# Substitutions in a nanobody against a Burkholderia DUF4189 protein

The target is a DUF4189 domain-containing protein from Burkholderia cenocepacia.

Target sequence: MATTWGAIATDGVKGVLGTAVGGESERGAARTAMADCQAKGGATCKVQLTYSNGCGAMIVGSKGFSTAGAGTREEAIQKGMAICQTDGDTACRVYYTDCSLPKSAR

Starting nanobody, numbered sequentially along the chain: QVKLEESGGGSVQAGGSLRLSCAASGHIDSNSVIGWFRQVPGKEREGVARIDWSDGDLWYADSVRDRFTISQDNAKNTVYLQMNSLKLEDTAIYYCTLRTRTSPRYGDTRIVWGQGTQVTVSS

The predicted pose of the binder on its target:
Amino acid sequence: MATTWGAIATDGVKGVLGTAVGGESERGAARTAMADCQAKGGATCKVQLTYSNGCGAMIVGSKGFSTAGAGTREEAIQKGMAICQTDGDTACRVYYTDCSLPKSAR
Amino acid sequence: QVKLEESGGGSVQAGGSLRLSCAASGHIDSNSVIGWFRQVPGKEREGVARIDWSDGDLWYADSVRDRFTISQDNAKNTVYLQMNSLKLEDTAIYYCTLRTRTSPRYGDTRIVWGQGTQVTVSS
């Protein structure tokens, strides 16, 4: 089983989202997500999250947003929701989630 | 839990200056990025300036470069935006924003912003 990497990049201002899954390395996934964000017109793109052999989520609320990684989609979402709700934000909702699971080397 | 409080907004004539402050209440670590964006009602947000707390790296939008200066006071957990040579088009609500992370590079991330402070430039 080979490790695969996912990543989430955002511009934080315009709401532009770049993503990667299935990357062979953390840096490669980060570069892919960064490039995707820039290609979609993000002016201030930054990589917010990388994760491996698991899932990532981005949660958006009225007072901010969060990204979180976990072994399952449900855990990533729950973790991201908890982070988004830390400041009493009641408008938190899932904006993006995806998984980058181990791939068979056979 | 981190709360951001903007202050220093107001009215000024074109060519004037203002200094905005953003005070963070709560834990700020070396992974933090603090910055400013602005929004004219009915228009898209525009990033203005930011500072990476970990290494002091600075970024400015082209529209404010050489007129605005971002700086920090680590002892007070406060970031400042000095706005000089103000123009009519600088009129907007200015929001402070904070990004935090669970690790120095790529971990769980939270981005928040404050209530905003109005800047009005008149001729």
């Amino acid at each position: 089983m080979a490790t695969t990497w996912g990543a989430i990049a955002t511009d934080g201002v315009k709401g532009v989202l770049g993503t990667a899954v299935g990357g062979e390395s953390e840096r490669g996934a980060a570069r892919t997500a960064m490039a995707d964000c820039q290609a979609k017109g993000g002016a201030t793109c930054k990589v917010q999250l990388t994760y491996s052999n698991g899932c990532g989520a981005m949660i958006v609320g009225s007072k901010g947003f969060s990204t979180a990684g976990a072994g399952t989609r449900e855990e990533a979402i729950q973790k991201g929701m908890a982070i988004c709700q830390t400041d009493g934000d009641t408008a938190c909702r899932v904006y993006y989630t995806d998984c980058s699971l181990p791939k068979s080397a056979r | 839990q981190v709360k951001l409080e903007e202050s220093g907004g107001g009215s000024v004539q074109a060519g004037g200056s203002l200094r905005l402050s953003c005070a963070a209440s709560g834990h700020i670590d070396s992974n933090s990025v603090i910055g400013w964006f602005r929004q004219v009602p009915g228009k898209e947000r525009e990033g203005v300036a930011r500072i990476d707390w970990s290494d002091g790296d600075l970024w400015y939008a082209d529209s404010v470069r050489d007129r605005f200066t971002i700086s920090q006071d680590n002892a007070k957990n406060t970031v400042y935006l000095q706005m000089n040579s103000l123009k009519l088009e600088d009129t907007a609500i200015y929001y402070c924003t904070l990004r935090t992370r669970t690790s120095p590079r790529y971990g769980d991330t939270r981005i928040v912003w404050g209530q905003g402070t109005q800047v009005t430039v008149s001729s």

All structures and outcomes here are computed predictions that have not been tested experimentally.

## R110Y

Problem: The starting nanobody is our template, the best design so far. Does R110Y, in its CDR3 loop, leave binding unchanged?

Solution: No, predicted binding drops sharply, and the template stays. The binder's Arg110 lies against target Ile83 and Thr86 and forms a salt bridge with Asp87. With tyrosine, no reliable bound arrangement emerges, plausibly because a neutral ring cannot replace that charge pair.

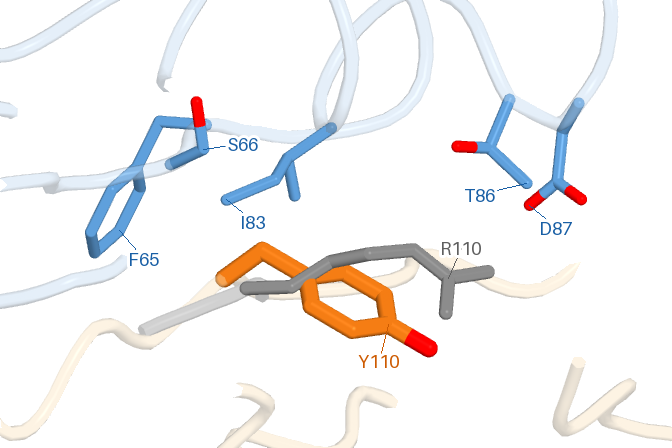
R110Y near target Ile83, Thr86 and Asp87, with the old side chain gray, the new one orange and target residues blue. Each close-up shows one of several predicted models, with close polar atoms joined by dashes; some don't hold up in repeat predictions, and the text doesn't count them.

## Y106W

Problem: Could Y106W, also in CDR3, boost affinity for the target?

Solution: No, predicted binding stays about level, so we keep tyrosine. Tyr106 rests on target Glu26, Val47, Leu49 and Thr50, whereas tryptophan settles on Tyr51, Gly69 and Ala70. Binder Arg110 also trades target Thr86 for Gly64. The larger ring seems to exchange one patch for a comparable one.

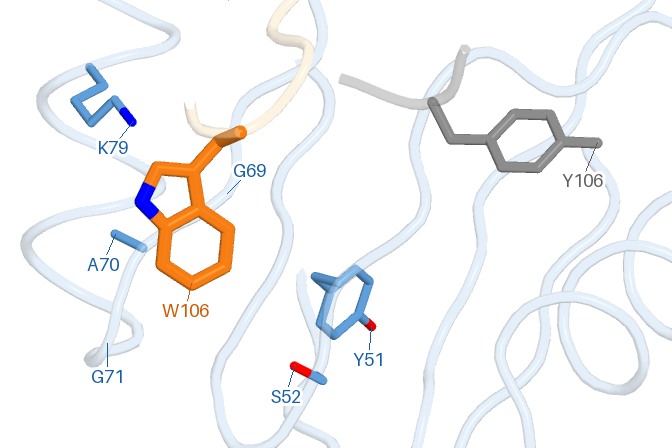
Y106W near target Tyr51, Gly69 and Ala70, with the old binder laid onto the new pose.

## T109H

Problem: State how the CDR3 substitution T109H alters the interaction.

Solution: The modelled interaction is greatly diminished, and the substitution is dropped. Thr109 sits against target Gln48, hydrogen-bonds to its backbone, and pairs backbone to backbone with Thr67. Histidine yields no convincing complex. Its ring may be too bulky where the chains run so close.

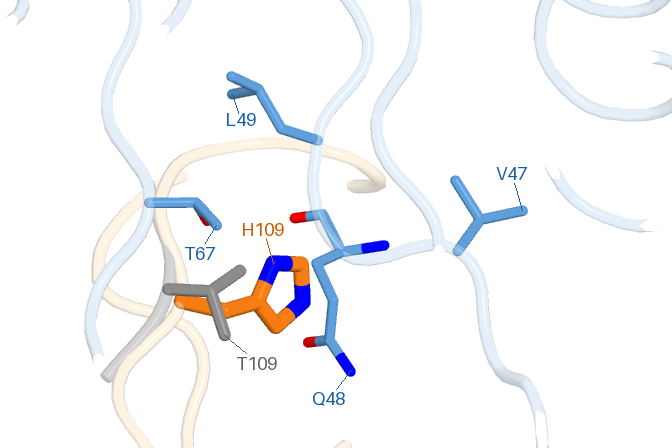
T109H beside target Val47, Gln48, Leu49 and Thr67.

## I111Y

Problem: Would you judge that I111Y, in CDR3, makes a better or a worse binder?

Solution: A far better one, by prediction, and this variant becomes the template. Ile111 leans on target Phe65 and shares a backbone hydrogen bond with it. Tyrosine preserves both and also reaches Gly12. Glycine has no side chain, so it probably offers exposed backbone for a flat ring to cover.

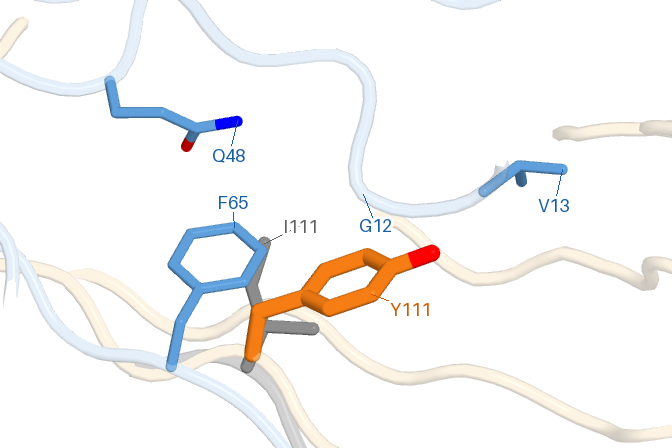
I111Y among target Gly12, Val13, Gln48 and Phe65.

## Y111L

Problem: If we swap in Y111L, does the binder hold the target any differently?

Solution: Yes, it is predicted to lose much of its hold, so Tyr111 stays. The tyrosine spans target Gly12 and Phe65, while the leucine variant cannot be placed with confidence. Shorter reach may contribute, but the similarly sized isoleucine did support a complex, a difference the contacts do not explain.

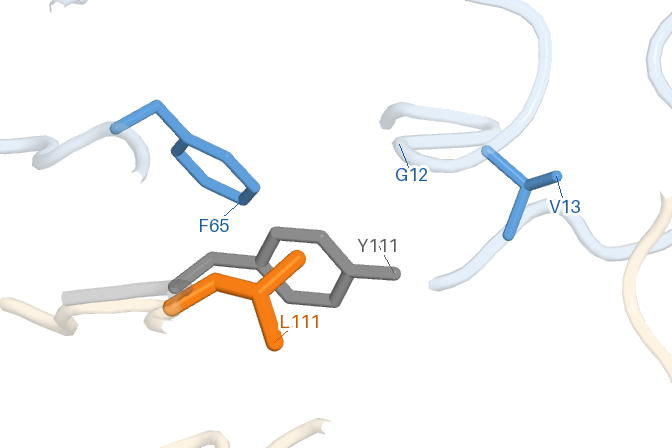
Y111L beside target Gly12, Val13 and Phe65.

## R110H

Problem: Say what R110H does to the interaction.

Solution: It loosens the predicted interaction greatly, leaving no dependable pose, and arginine is retained. Histidine is shorter and mostly uncharged at neutral pH. It is probably unable to stretch across target Ile83 and Thr86 and pair with Asp87 as Arg110 does.

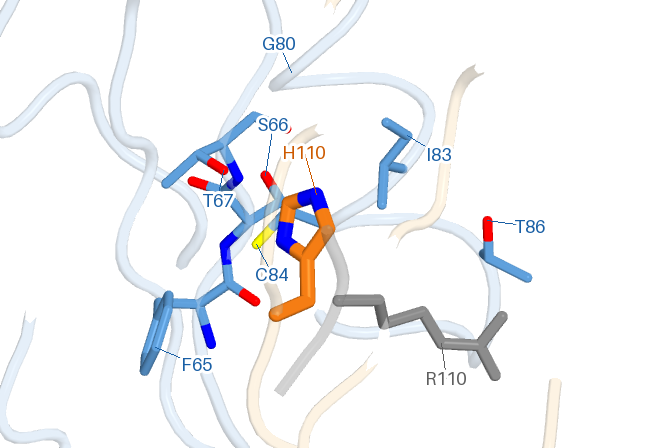
R110H near target Phe65, Ile83 and Thr86, with the variant laid onto the earlier design's pose.

## D52R

Problem: Does D52R, in CDR2, leave binding unchanged?

Solution: No, computed binding falls steeply, and we keep aspartate. In the template, Asp52 nestles against target Lys46 in a salt bridge. Arginine makes no lasting contact, as we might expect of a positive charge facing another. Binder Arg101 and Thr109 also lose contacts with target Gln48, and a new salt bridge from binder Glu44 to target Lys14 does not compensate.

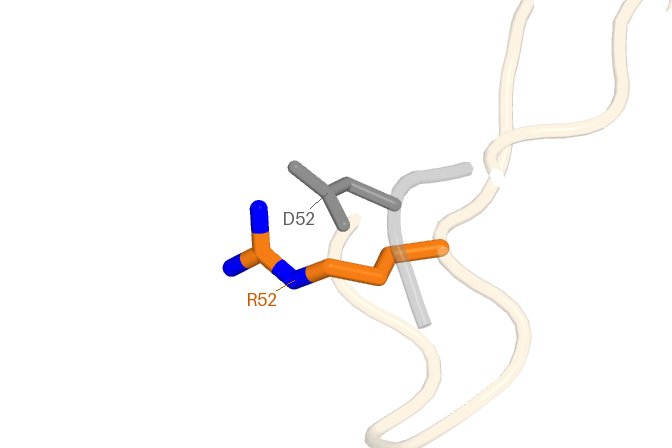
D52R, with the old binder laid onto the new pose and no target residue near enough to draw.

## D108K

Problem: Could the CDR3 substitution D108K boost affinity?

Solution: No, it is predicted to reduce binding severely, and the template stands. Asp108 touches target Ala68 and Ile83, hydrogen-bonds to the Gly69 backbone and forms a salt bridge with Lys79. Lysine gives no credible complex, presumably because it forfeits those polar bonds and brings a like charge toward Lys79.

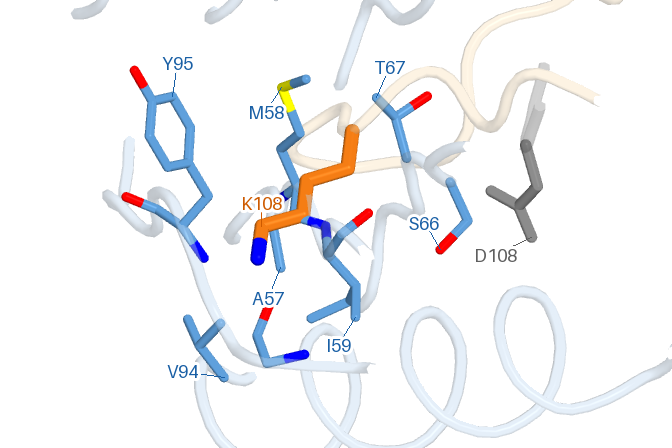
D108K near target Ser66, Thr67 and Tyr95, with the variant laid onto the earlier design's pose.

## D108T

Problem: State how D108T alters the interaction.

Solution: The predicted interaction is much diminished, so Asp108 remains. Threonine still touches target Ala68 and Ile83, but the bonds to Gly69 and Lys79 disappear. Elsewhere, binder Tyr106 gains target Tyr51, and binder Arg101 loses its hydrogen bond to target Gln48. Filling the space is apparently not enough without the carboxylate.

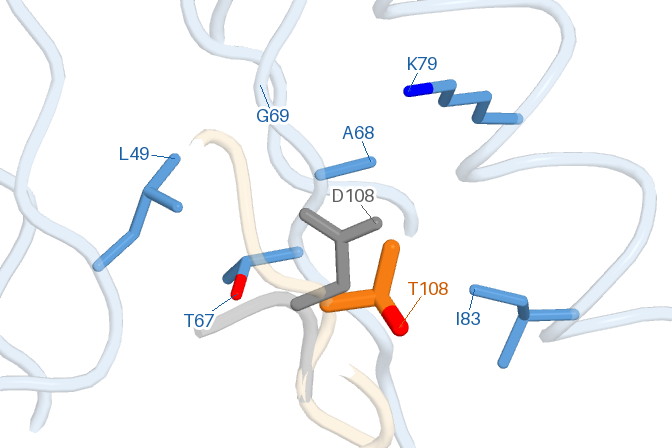
D108T among target Ala68, Gly69, Lys79 and Ile83.

## V112W

Problem: Can you assess whether V112W, at the end of CDR3, makes a better or a worse binder?

Solution: A better binder is predicted, and the template now carries both I111Y and V112W. Val112 only grazes target Lys63, Gly64 and Asp87, and tryptophan merely brushes Lys63 and Gly64, so direct contacts do not explain the gain. The effect may be indirect: binder Val33 now meets target Lys46, and binder Gln115 hydrogen-bonds to target Lys63.

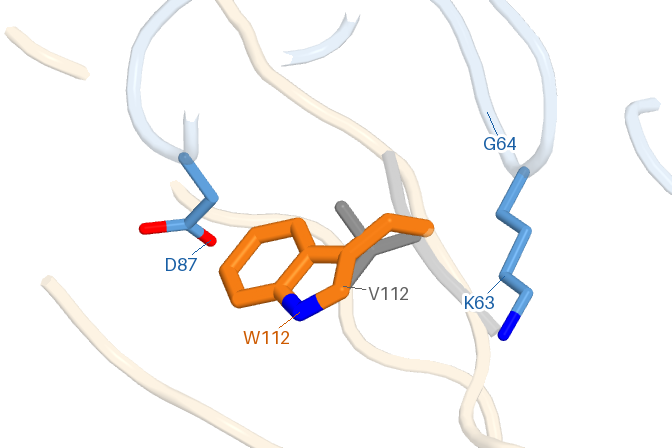
V112W near target Lys63, Gly64 and Asp87.

## D108Q

Problem: If we swap in D108Q, does the binder's hold change?

Solution: Yes, the modelled hold is far weaker, with no trustworthy pose, and the template is unchanged. Glutamine can form hydrogen bonds, but it is longer than aspartate and neutral. Together with lysine and threonine, it suggests that the site by target Gly69 and Lys79 calls for a negative charge.

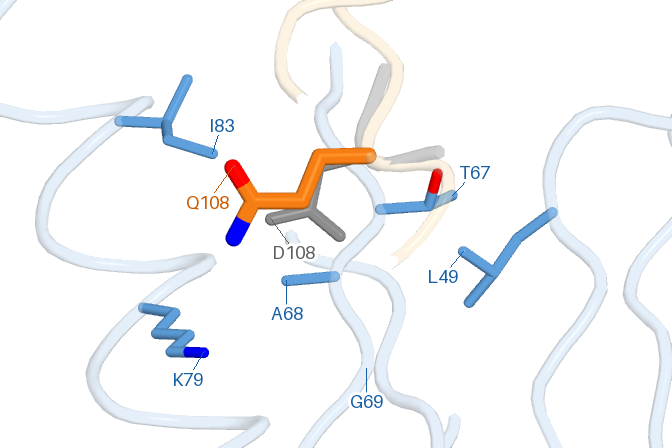
D108Q among target Ala68, Gly69, Lys79 and Ile83.

## R101Y

Problem: Say what R101Y, in CDR3, does to the interaction.

Solution: It loosens the computed interaction considerably, so we retain Arg101. Arginine hydrogen-bonds to the backbone of target Val47 and Gln48, while tyrosine only skims Lys46. Other contacts reshuffle: binder Arg99 replaces Arg50 against target Lys46, binder Arg110 slips off target Thr86, and binder Gln115 releases target Lys63. Arginine's long reach and hydrogen-bond donors likely suit this exposed backbone better than a rigid ring.

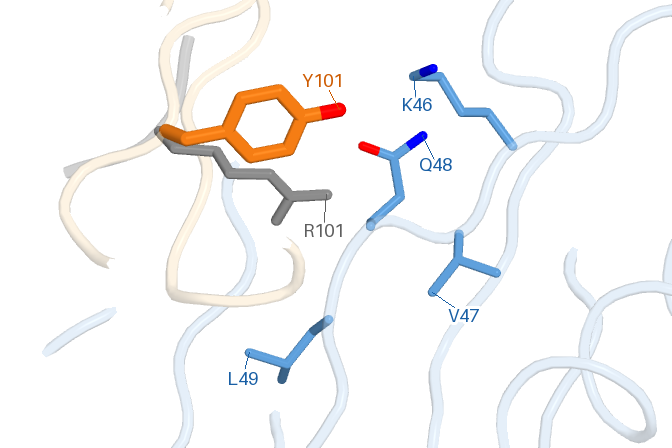
R101Y beside target Lys46, Val47, Gln48 and Leu49.

## D57N

Problem: Does D57N, in CDR2, leave binding unchanged?

Solution: No, predicted binding goes down, and aspartate stays. Asp57 has only glancing contact with target Lys46, and asparagine has no consistent contact at all. Binder Val33 and Arg50 also come away from Lys46, and Arg50 loses its hydrogen bond to the backbone of target Thr44. Since size hardly changes, the charge probably matters, perhaps by offsetting the repulsion between Arg50 and Lys46.

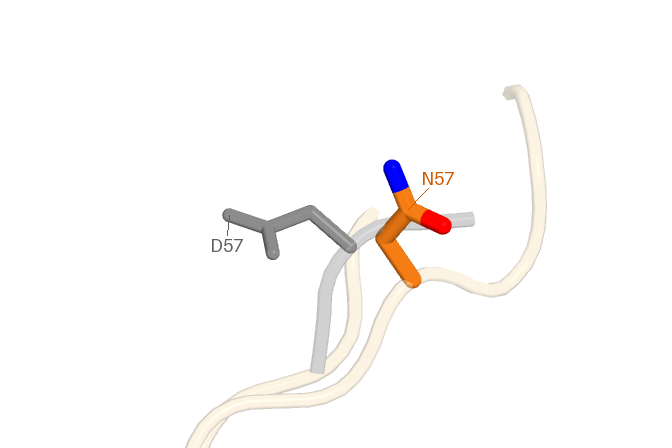
D57N, with the old binder laid onto the new pose and no target residue within drawing range.

## R110D

Problem: Could R110D boost affinity?

Solution: No, a large reduction is predicted, with no well-defined complex, and Arg110 is kept. Aspartate would offer a negative charge to target Asp87 and little surface to Ile83 and Thr86. Like tyrosine and histidine, it lacks the long, positively charged side chain this position appears to need.

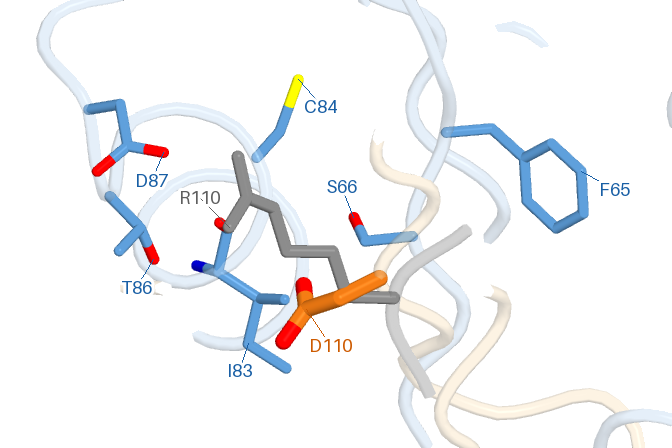
R110D near target Ile83, Thr86 and Asp87, with the variant laid onto the earlier design's pose.

## Y106V

Problem: State how Y106V alters the interaction.

Solution: The interaction is predicted to be greatly diminished, so the template holds. Here Tyr106 covers target Glu26, Val47 and Thr50 and makes a backbone hydrogen bond with Thr50. Valine loses that bond and scarcely reaches Glu26 and Thr50. Since tryptophan was tolerated earlier, a broad aromatic surface seems to be what counts.

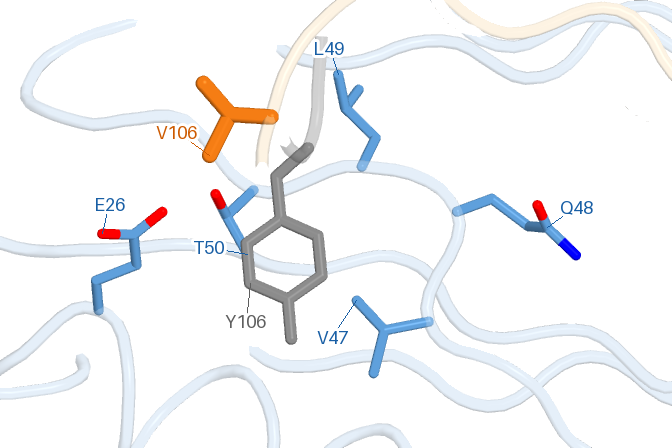
Y106V near target Glu26, Val47 and Thr50.

## Y111H

Problem: Would you expect Y111H to make a better or a worse binder?

Solution: A worse one, according to the prediction, and tyrosine is retained. Histidine keeps the packing and backbone bond with target Phe65 but misses Gly12, probably because it is shorter. Binder Asp108 also parts from target Ile83, and binder Gln115 from target Lys63.

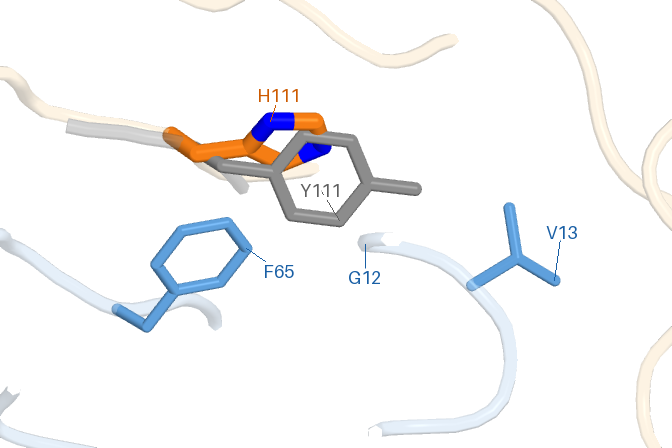
Y111H beside target Gly12, Val13 and Phe65.

## Y111W

Problem: If we swap in Y111W, does the binder hold on any differently?

Solution: Yes, its predicted hold weakens, and the template stays. Tryptophan maintains the contacts with target Phe65 and both touches and hydrogen-bonds to Gln48, but it gives up Gly12. Binder Gln115 again loses target Lys63. Of the residues tried here, only tyrosine is seen to reach Gly12, suggesting that shape matters more than bulk.

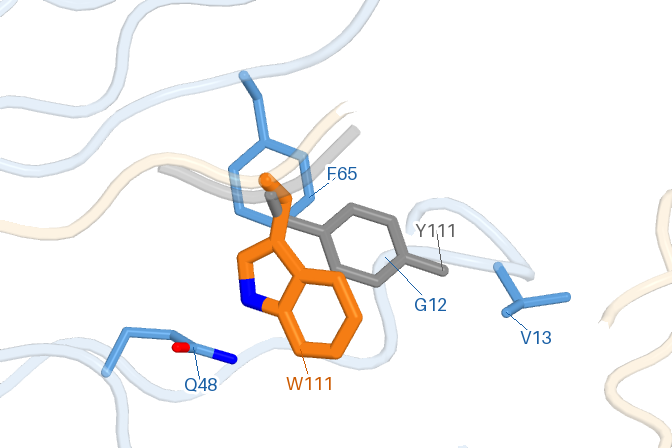
Y111W among target Gly12, Val13, Gln48 and Phe65.

## The resulting design

The best design combines I111Y and V112W. It is predicted to bind far better than the starting nanobody, with a confidently modelled interface.

Final sequence: QVKLEESGGGSVQAGGSLRLSCAASGHIDSNSVIGWFRQVPGKEREGVARIDWSDGDLWYADSVRDRFTISQDNAKNTVYLQMNSLKLEDTAIYYCTLRTRTSPRYGDTRYWWGQGTQVTVSS

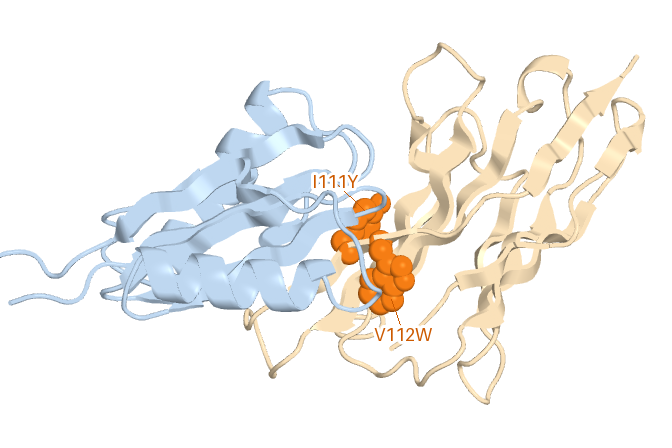
The whole final complex, with the target pale blue, the binder pale orange and the side chains that differ from the start as orange spheres.

## What this target wants from a binder

The predictions favor a CDR3 that runs along the target's strand, with binder Thr109, Tyr111 and framework Trp113 pairing through their backbones with target Thr67, Phe65 and Lys63. Position 109 appears to need a compact side chain. Position 111 does best with tyrosine, spanning target Phe65 and Gly12, and position 106 needs a large aromatic ring. Tryptophan at 112 helps, perhaps indirectly.

They also favor matched charges: binder Asp108 with target Lys79, binder Arg110 with target Asp87, and binder Asp52 and Asp57 near target Lys46. Binder Arg101 supplies hydrogen bonds to the backbone of target Val47 and Gln48.

For predicted affinity, avoid removing or reversing these charges, putting a bulky ring at 101 or 109, shrinking the side chain at 106, or exchanging Tyr111 for a residue that misses target Gly12.